Interviewer: What chemical problem does this site pose?

Designer: The target, a GFA family protein from Gammaproteobacteria, presents strands and loops where oily side chains sit among charged ones. A binder has to cover the former without burying the latter unpartnered. Every structure and outcome we discuss is a computational prediction about the interface, not a measurement.

Interviewer: The target is: MKQQAKCLCGKVSITVSGKPELSIVCNCTNCQRRTGSPFAAILYFPDNQVVAQSGETKSYQFRVESGNTNTTFFCPDCGSTVFFRVDLFQGQTGIAAGCFNDPDIPMPAASAWTKSKYRWVQFPEDLLLLEKQVPSHTSV

The starting binder, a nanobody, is: QVQLQESGGGLVQPGGSLRLSCAASGDISSIQALGWYRQSPGKQRELVATIINLAGTDHVYSVKGRFTISRENAKNAWYLQMNSLKPEDTGVYYCHAASRSRGYSWGQGTQVTVSS

A model of the two together, with the target as the first chain:
């Protein structure tokens, strides 16, 4: 079935069909600064599962240490970042998990960059914890 | 539910090699990530290697360059190749899976002993 993610004011939305291919948390300092939160929670969907997109966005592009580029898309009115695309994951759209407002979103497969995790943040005991890197490899 | 069974542990001399296997059964199509952990006596489990599938591509991470994780889809099996083993690699090695809808599963573990 379809699920919709929205910015704070509701003007920007993105609708997906089916289940995400990956649910993940990232504790890197870029994700902390980008979100203003101790970590980012992200769902990745194949582009062919993005079935609708509404509202004007602005984008911000930045480079990570691997040399790959991340492009965020946010609402110019309320500032919420709703989705992103990264060079590393060709053919995928990342969506901010919180923008779904859905307590039943899939559990994360991993929590990455726990080296910079805020000390008071605790994840489920069985969650895969990666000290430094999100698994990094070319998607070719 | 996903069930995991490790095998291939044993006694090996320093400098030797060992290949661990993790056989999965049950709801295998739901597995997003599979990792190998180890637990030395008196210590907490630590990640050794992991494989995460995204967009049909496996993304591999190994904490130690001596260890390599791989997958054999035809057998629903994952492997940890351990080379140049040292006494500090002694411990119980566990397979762990993250499932899209069912949370996490652990195997029972397999003992690896590296002794001089």
């Amino acid at each position: 079935m379809k699920q919709q993610a929205k910015c704070l004011c509701g003007k920007v939305s993105i609708t997906v069909s089916g289940k995400p291919e990956l649910s993940i948390v990232c504790n890197c300092t870029n994700c902390q600064r980008r979100t203003g939160s101790p970590f980012a929670a992200i769902l990745y969907f194949p582009d062919n599962q993005v079935v609708a997109q509404s509202g004007e966005t602005k984008s911000y592009q930045f480079r990570v240490e691997s040399g790959n580029t991340n492009t965020t898309f946010f609402c110019p009115d309320c500032g919420s970042t709703v989705f992103f695309r990264v060079d590393l994951f060709q053919g995928q759209t990342g969506i901010a998990a919180g923008c779904f407002n859905d307590p039943d979103i899939p559990m994360p497969a991993a929590s990455a960059w726990t080296k910079s995790k805020y000390r008071w943040v605790q994840f489920p005991e069985d969650l895969l914890l990666l000290e430094k890197q999100v698994p990094s490899h070319t998607s070719v | 539910q996903v069930q995991l069974q490790e095998s291939g542990g044993g006694l090996v001399q320093p400098g030797g090699s060992l290949r661990l296997s993790c056989a999965a059964s049950g709801d295998i199509s739901s597995i997003q990530a599979l990792g190998w952990y180890r637990q030395s006596p008196g210590k907490q489990r630590e990640l050794v290697a992991t494989i995460i599938n995204l967009a049909g591509t496996d993304h591999v991470y190994s904490v130690k360059g001596r260890f390599t994780i791989s997958r054999e889809n035809a057998k629903n099996a994952w492997y940890l190749q351990m080379n140049s083993l040292k006494p500090e690699d002694t411990g119980v090695y566990y397979c762990h899976a993250a499932s899209r809808s069912r949370g996490y599963s652990w195997g029972q573990g397999t003992q690896v002993t590296v002794s001089s």

Numbering runs sequentially along each chain, without an antibody scheme. In the first candidate, does changing the binder's threonine 50 to asparagine tighten or loosen binding?

Designer: Loosens it, by the look of the prediction. Thr50, in CDR2, rests against the target's Leu128, and with asparagine no reliable binding mode emerges. Trading a branched, partly oily side chain for an amide probably suits that leucine poorly, so the start remains the working design.

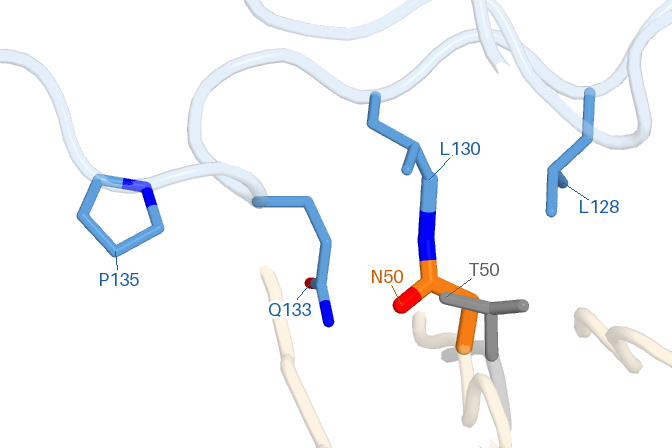
Threonine 50 to asparagine near the target's Leu128 and Leu130, with the old side chain gray, the new one orange and target residues blue. Here and below, any dashes link polar atoms that lie close in one sampled model; the discussion ignores those that don't recur across predictions.

Interviewer: Does histidine 96 to serine, in CDR3, make the binder stick better?

Designer: No, predicted binding gets worse. His96 lies against the target's Asp126 and hydrogen bonds to its backbone. The serine candidate cannot be placed with confidence, perhaps because serine is too short to reach.

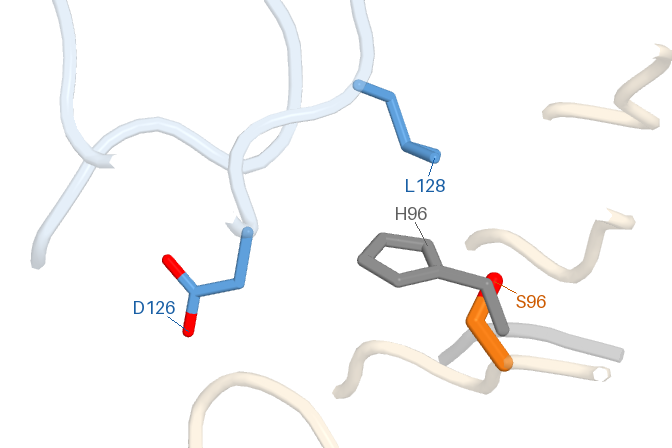
Histidine 96 to serine beside the target's Asp126 and Leu128.

Interviewer: Would you keep or drop glycine 56 to glutamate together with threonine 57 to asparagine?

Designer: Either way, as predicted binding hardly shifts. In CDR2, Glu56 gains only a glancing touch on the target's Glu21, while Asn57 gives up threonine's faint contact with the target's Thr138. The working design stays as it is.

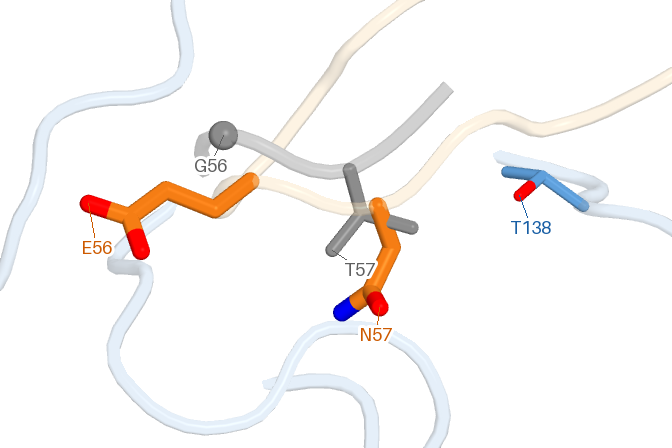
Glycine 56 to glutamate and threonine 57 to asparagine, with the target's Thr138.

Interviewer: Would arginine 100 to leucine compromise the hold?

Designer: Unlikely; the hold is expected to tighten. In CDR3, Arg100 only brushes the target's Pro20, Glu21, Pro106 and Met107, whereas leucine settles onto Pro106. A compact hydrocarbon plausibly suits a proline ring better than a long, charged chain does. The binder's Leu54 also picks up the target's Tyr44. This becomes the working design.

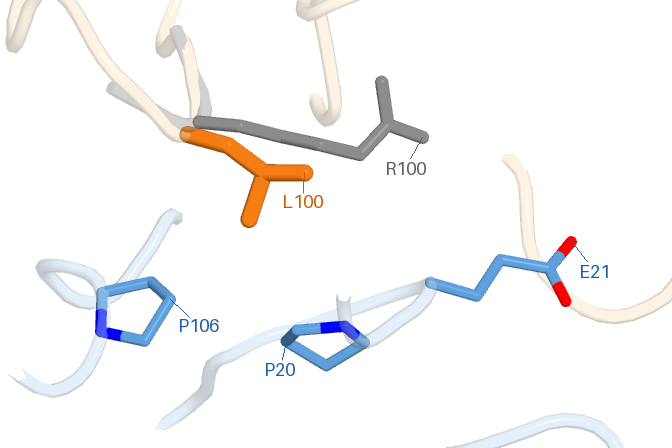
Arginine 100 to leucine near the target's Pro20, Glu21 and Pro106.

Interviewer: Is tyrosine 104 to phenylalanine an improvement on that?

Designer: No, it is predicted to be on par. Either ring at this CDR3 position lies against the target's Met107, Asp126 and Leu127. Phenylalanine loses the hydrogen bond to the backbone of the target's Pro108, which suggests the hydroxyl adds little. Tyrosine stays.

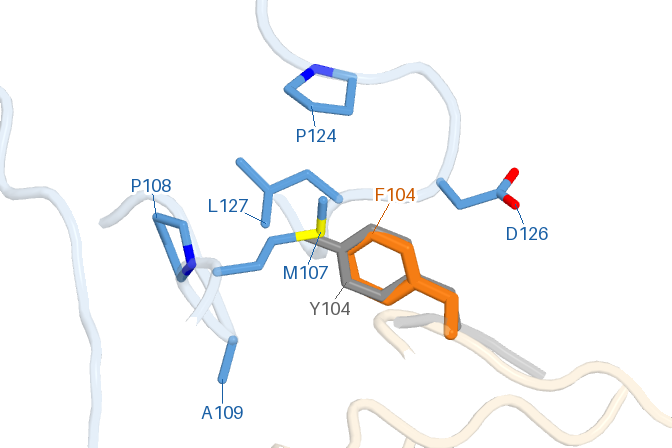
Tyrosine 104 to phenylalanine among the target's Met107, Pro108, Asp126 and Leu127.

Interviewer: With leucine 54 to isoleucine, is binding tighter or looser?

Designer: Tighter in the model, and the edit carries forward. Both CDR2 side chains meet the target's Glu21, Leu22, Tyr44, Phe89 and Gln92, so those contacts don't explain the gain. Branching nearer the backbone may adjust the loop, since the binder's Ile52 now reaches the target's Val134.

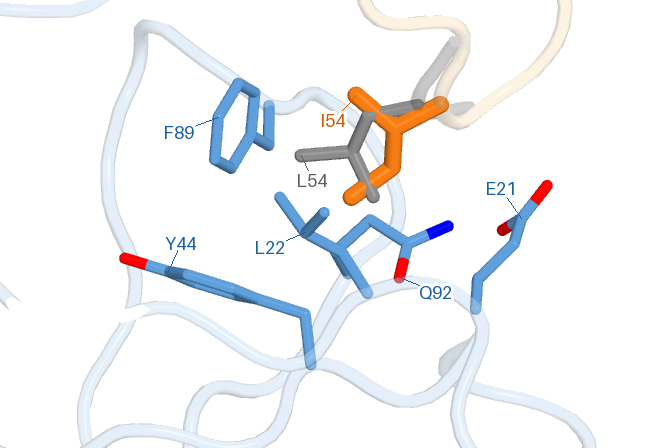
Leucine 54 to isoleucine among the target's Glu21, Leu22, Tyr44, Phe89 and Gln92.

Interviewer: Does tyrosine 104 to lysine help it stick?

Designer: No, computed binding worsens, so tyrosine remains. Lysine keeps the target's Met107 and Asp126, and even the hydrogen bond to Pro108, but loses Leu127. Elsewhere, the binder's His59 and Tyr61 let go of the target's Leu88 and Pro135, respectively. Taken with phenylalanine, this implies that the ring's broad surface matters more than the hydrogen bond.

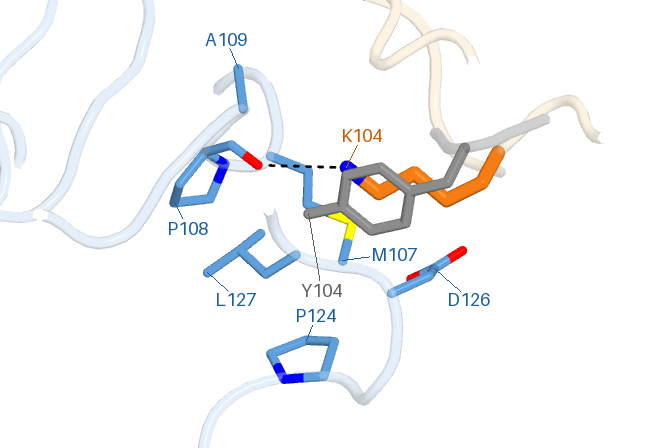
Tyrosine 104 to lysine near the target's Met107, Pro108, Asp126 and Leu127.

Interviewer: Keep or drop arginine 102 to serine?

Designer: Keep it; predicted binding improves, giving a new working design. Neither residue at this CDR3 position touches the target consistently, and the binder's Tyr61 and Leu100 even lose contact with the target's Leu130 and Lys19, respectively. The contacts leave this gain unexplained.

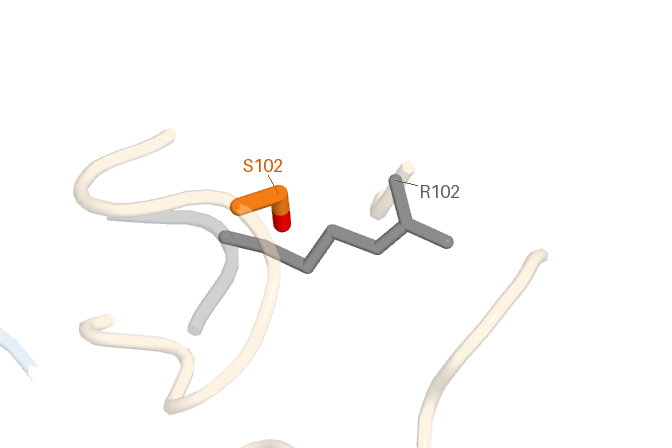
Arginine 102 to serine, with no target residue close enough to be drawn.

Interviewer: Would isoleucine 28 to valine plus threonine 57 to glycine compromise the hold?

Designer: Yes, the prediction says so, and both are left behind. Neither position, in CDR1 and CDR2 respectively, has a lasting target contact before or after. Smaller side chains might support the loops less well, but I cannot say which edit is responsible.

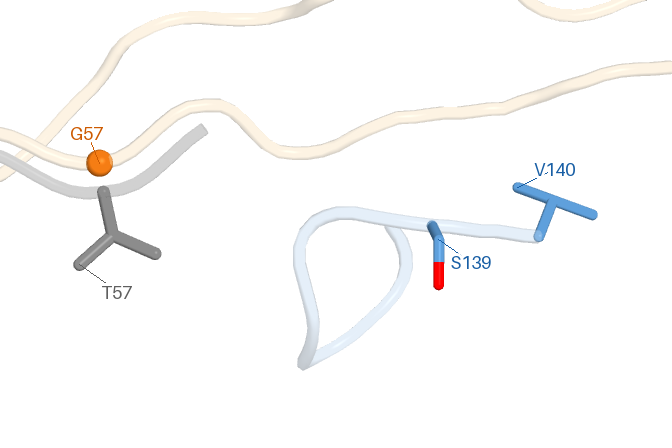
Threonine 57 to glycine, with the target's Ser139 and Val140.

Interviewer: Is glycine 103 to aspartate an improvement?

Designer: No, it is predicted to be a large step backward. Gly103 just grazes the target's Met107, and the aspartate candidate finds no dependable pose. CDR3 may need glycine's backbone freedom here, or a charge may sit badly beside methionine.

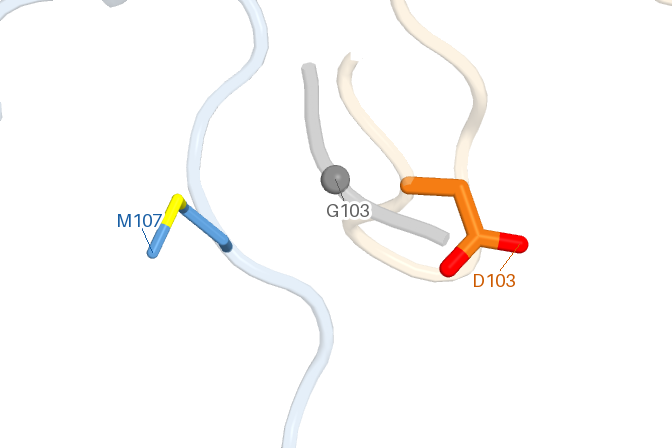
Glycine 103 to aspartate beside the target's Met107.

Interviewer: What about glutamine 32 to proline with threonine 50 to lysine: tightened or loosened?

Designer: Greatly loosened, going by the model. Gln32, in CDR1, touches the target's Leu22 and Ala109 and hydrogen bonds to the Ser23 backbone, while Thr50 covers Leu128. With both edits, the placement becomes uncertain. Proline cannot donate that bond and lysine brings charge to an oily spot, so either could be the cause.

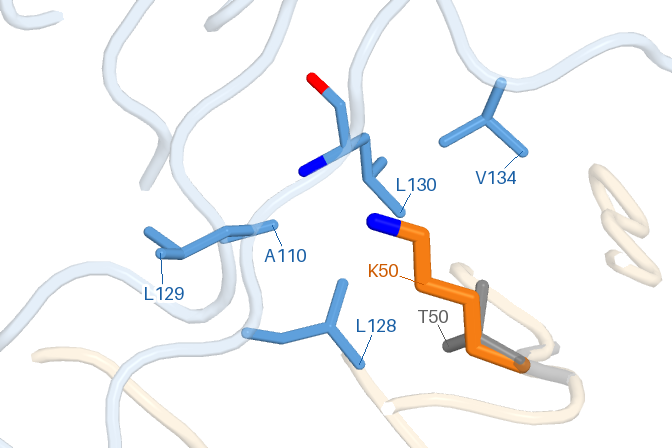
Threonine 50 to lysine, laid onto the earlier design's pose, near the target's Leu128, Leu130 and Val134.

Interviewer: Does threonine 57 to methionine with tyrosine 104 to glutamine make it stick better?

Designer: No, predicted binding is far worse, with no trustworthy pose. Thr57 has no regular partner, whereas Tyr104 covers the target's Met107, Asp126 and Leu127. Losing the ring would fit the lysine result, though methionine may contribute too.

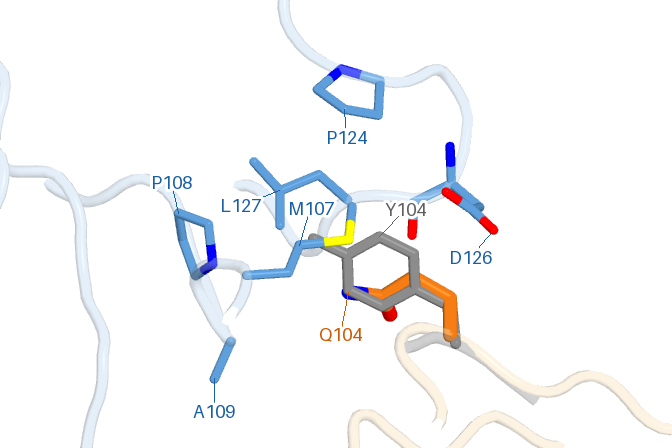
Tyrosine 104 to glutamine near the target's Met107, Asp126 and Leu127.

Interviewer: Would you keep isoleucine 54 to glutamate combined with aspartate 58 to serine?

Designer: Drop it; computed binding suffers badly. Glu54 retains the target's Leu22 and Phe89 but loses Glu21, Tyr44 and Gln92, and Ser58 gives up a faint touch on the target's Ser136. A new backbone hydrogen bond from the binder's Gly56 to Glu21 doesn't compensate. I suspect the acid in a largely oily patch, although the two edits aren't separated.

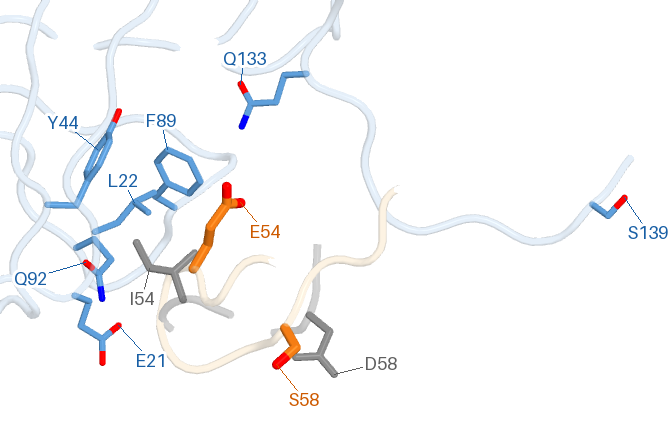
Isoleucine 54 to glutamate and aspartate 58 to serine, with the target's Glu21, Leu22, Tyr44, Phe89 and Gln92.

Interviewer: Would serine 101 to threonine compromise the hold?

Designer: Unlikely; the modelled hold stays about the same. Ser101, in CDR3, has no consistent partner, and threonine merely skims the target's Lys19. The working design is unchanged.

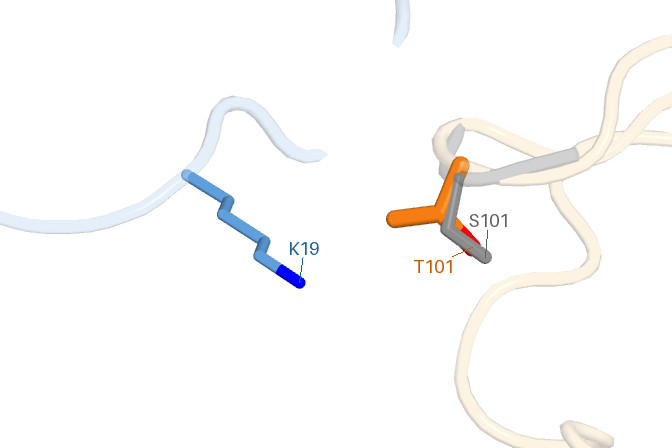
Serine 101 to threonine near the target's Lys19.

Interviewer: Is alanine 55 to tyrosine together with serine 101 to threonine an improvement?

Designer: Yes, a predicted improvement, and both carry forward. Ala55, in CDR2, touches the target's Gln92 and makes a backbone hydrogen bond to Glu21. Tyrosine instead spreads across the target's Leu22, Ile24, Tyr44, Phe89, Val134 and His137, and hydrogen bonds to Tyr44. The pose shifts: the binder's Asn53 now bonds to the Glu21 backbone and its Gln32 to the Met107 backbone, while its His59 loses contacts. Thr101 has no firm partner and makes little difference alone, so the ring covering that hydrophobic surface probably explains the gain.

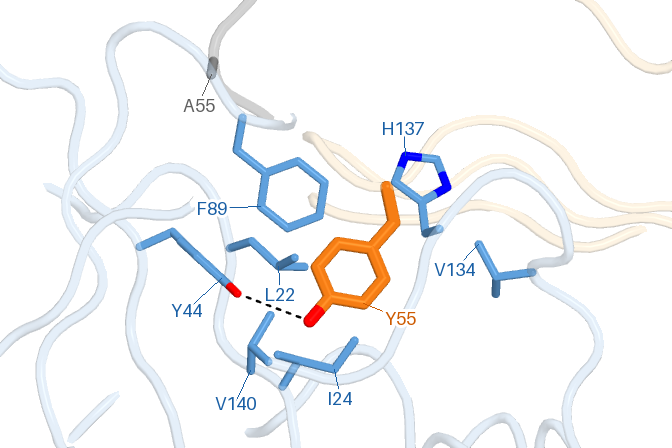
Alanine 55 to tyrosine, with the old binder laid onto the new pose, among the target's Leu22, Ile24, Tyr44, Phe89, Val134 and His137.

Interviewer: Which design comes out best overall?

Designer: That one, carrying Ile54, Tyr55, Leu100, Thr101 and Ser102. It is predicted to bind far better than the start, with a confidently modelled interface.

Its sequence is: QVQLQESGGGLVQPGGSLRLSCAASGDISSIQALGWYRQSPGKQRELVATIINIYGTDHVYSVKGRFTISRENAKNAWYLQMNSLKPEDTGVYYCHAASLTSGYSWGQGTQVTVSS

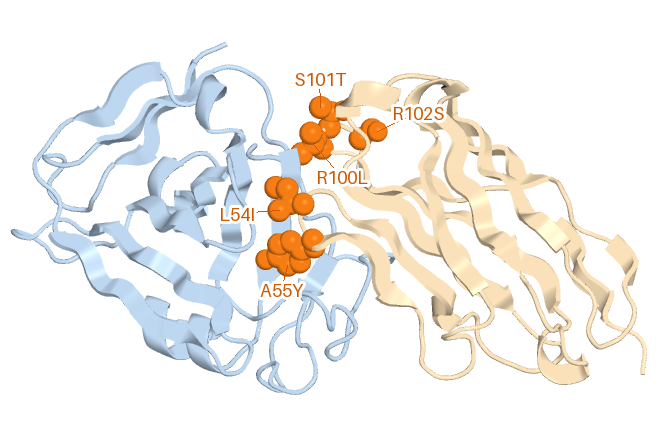
The whole final complex, target pale blue and binder pale orange, with side chains that differ from the start as orange spheres.

Interviewer: So what does this target want from a binder?

Designer: The predictions favor hydrophobic coverage supported by hydrogen bonds to the target's backbone. In CDR2, that means isoleucine at 54 and tyrosine at 55 against the target's Leu22, Tyr44 and Phe89, with Thr50 on its Leu128. In CDR3, they favor leucine at 100 on the target's Pro106, an aromatic ring at 104 over its Met107 and Leu127, histidine at 96 by its Asp126, glycine at 103, and serine over arginine at 102. The binder's Gln32 and Trp106 add hydrogen bonds, though neither is tested alone.

They argue against asparagine at 50, serine at 96, aspartate at 103 and lysine at 104. On the weaker evidence of paired edits, they also disfavor charge at 50 or 54, where the binder meets the target's oily side chains.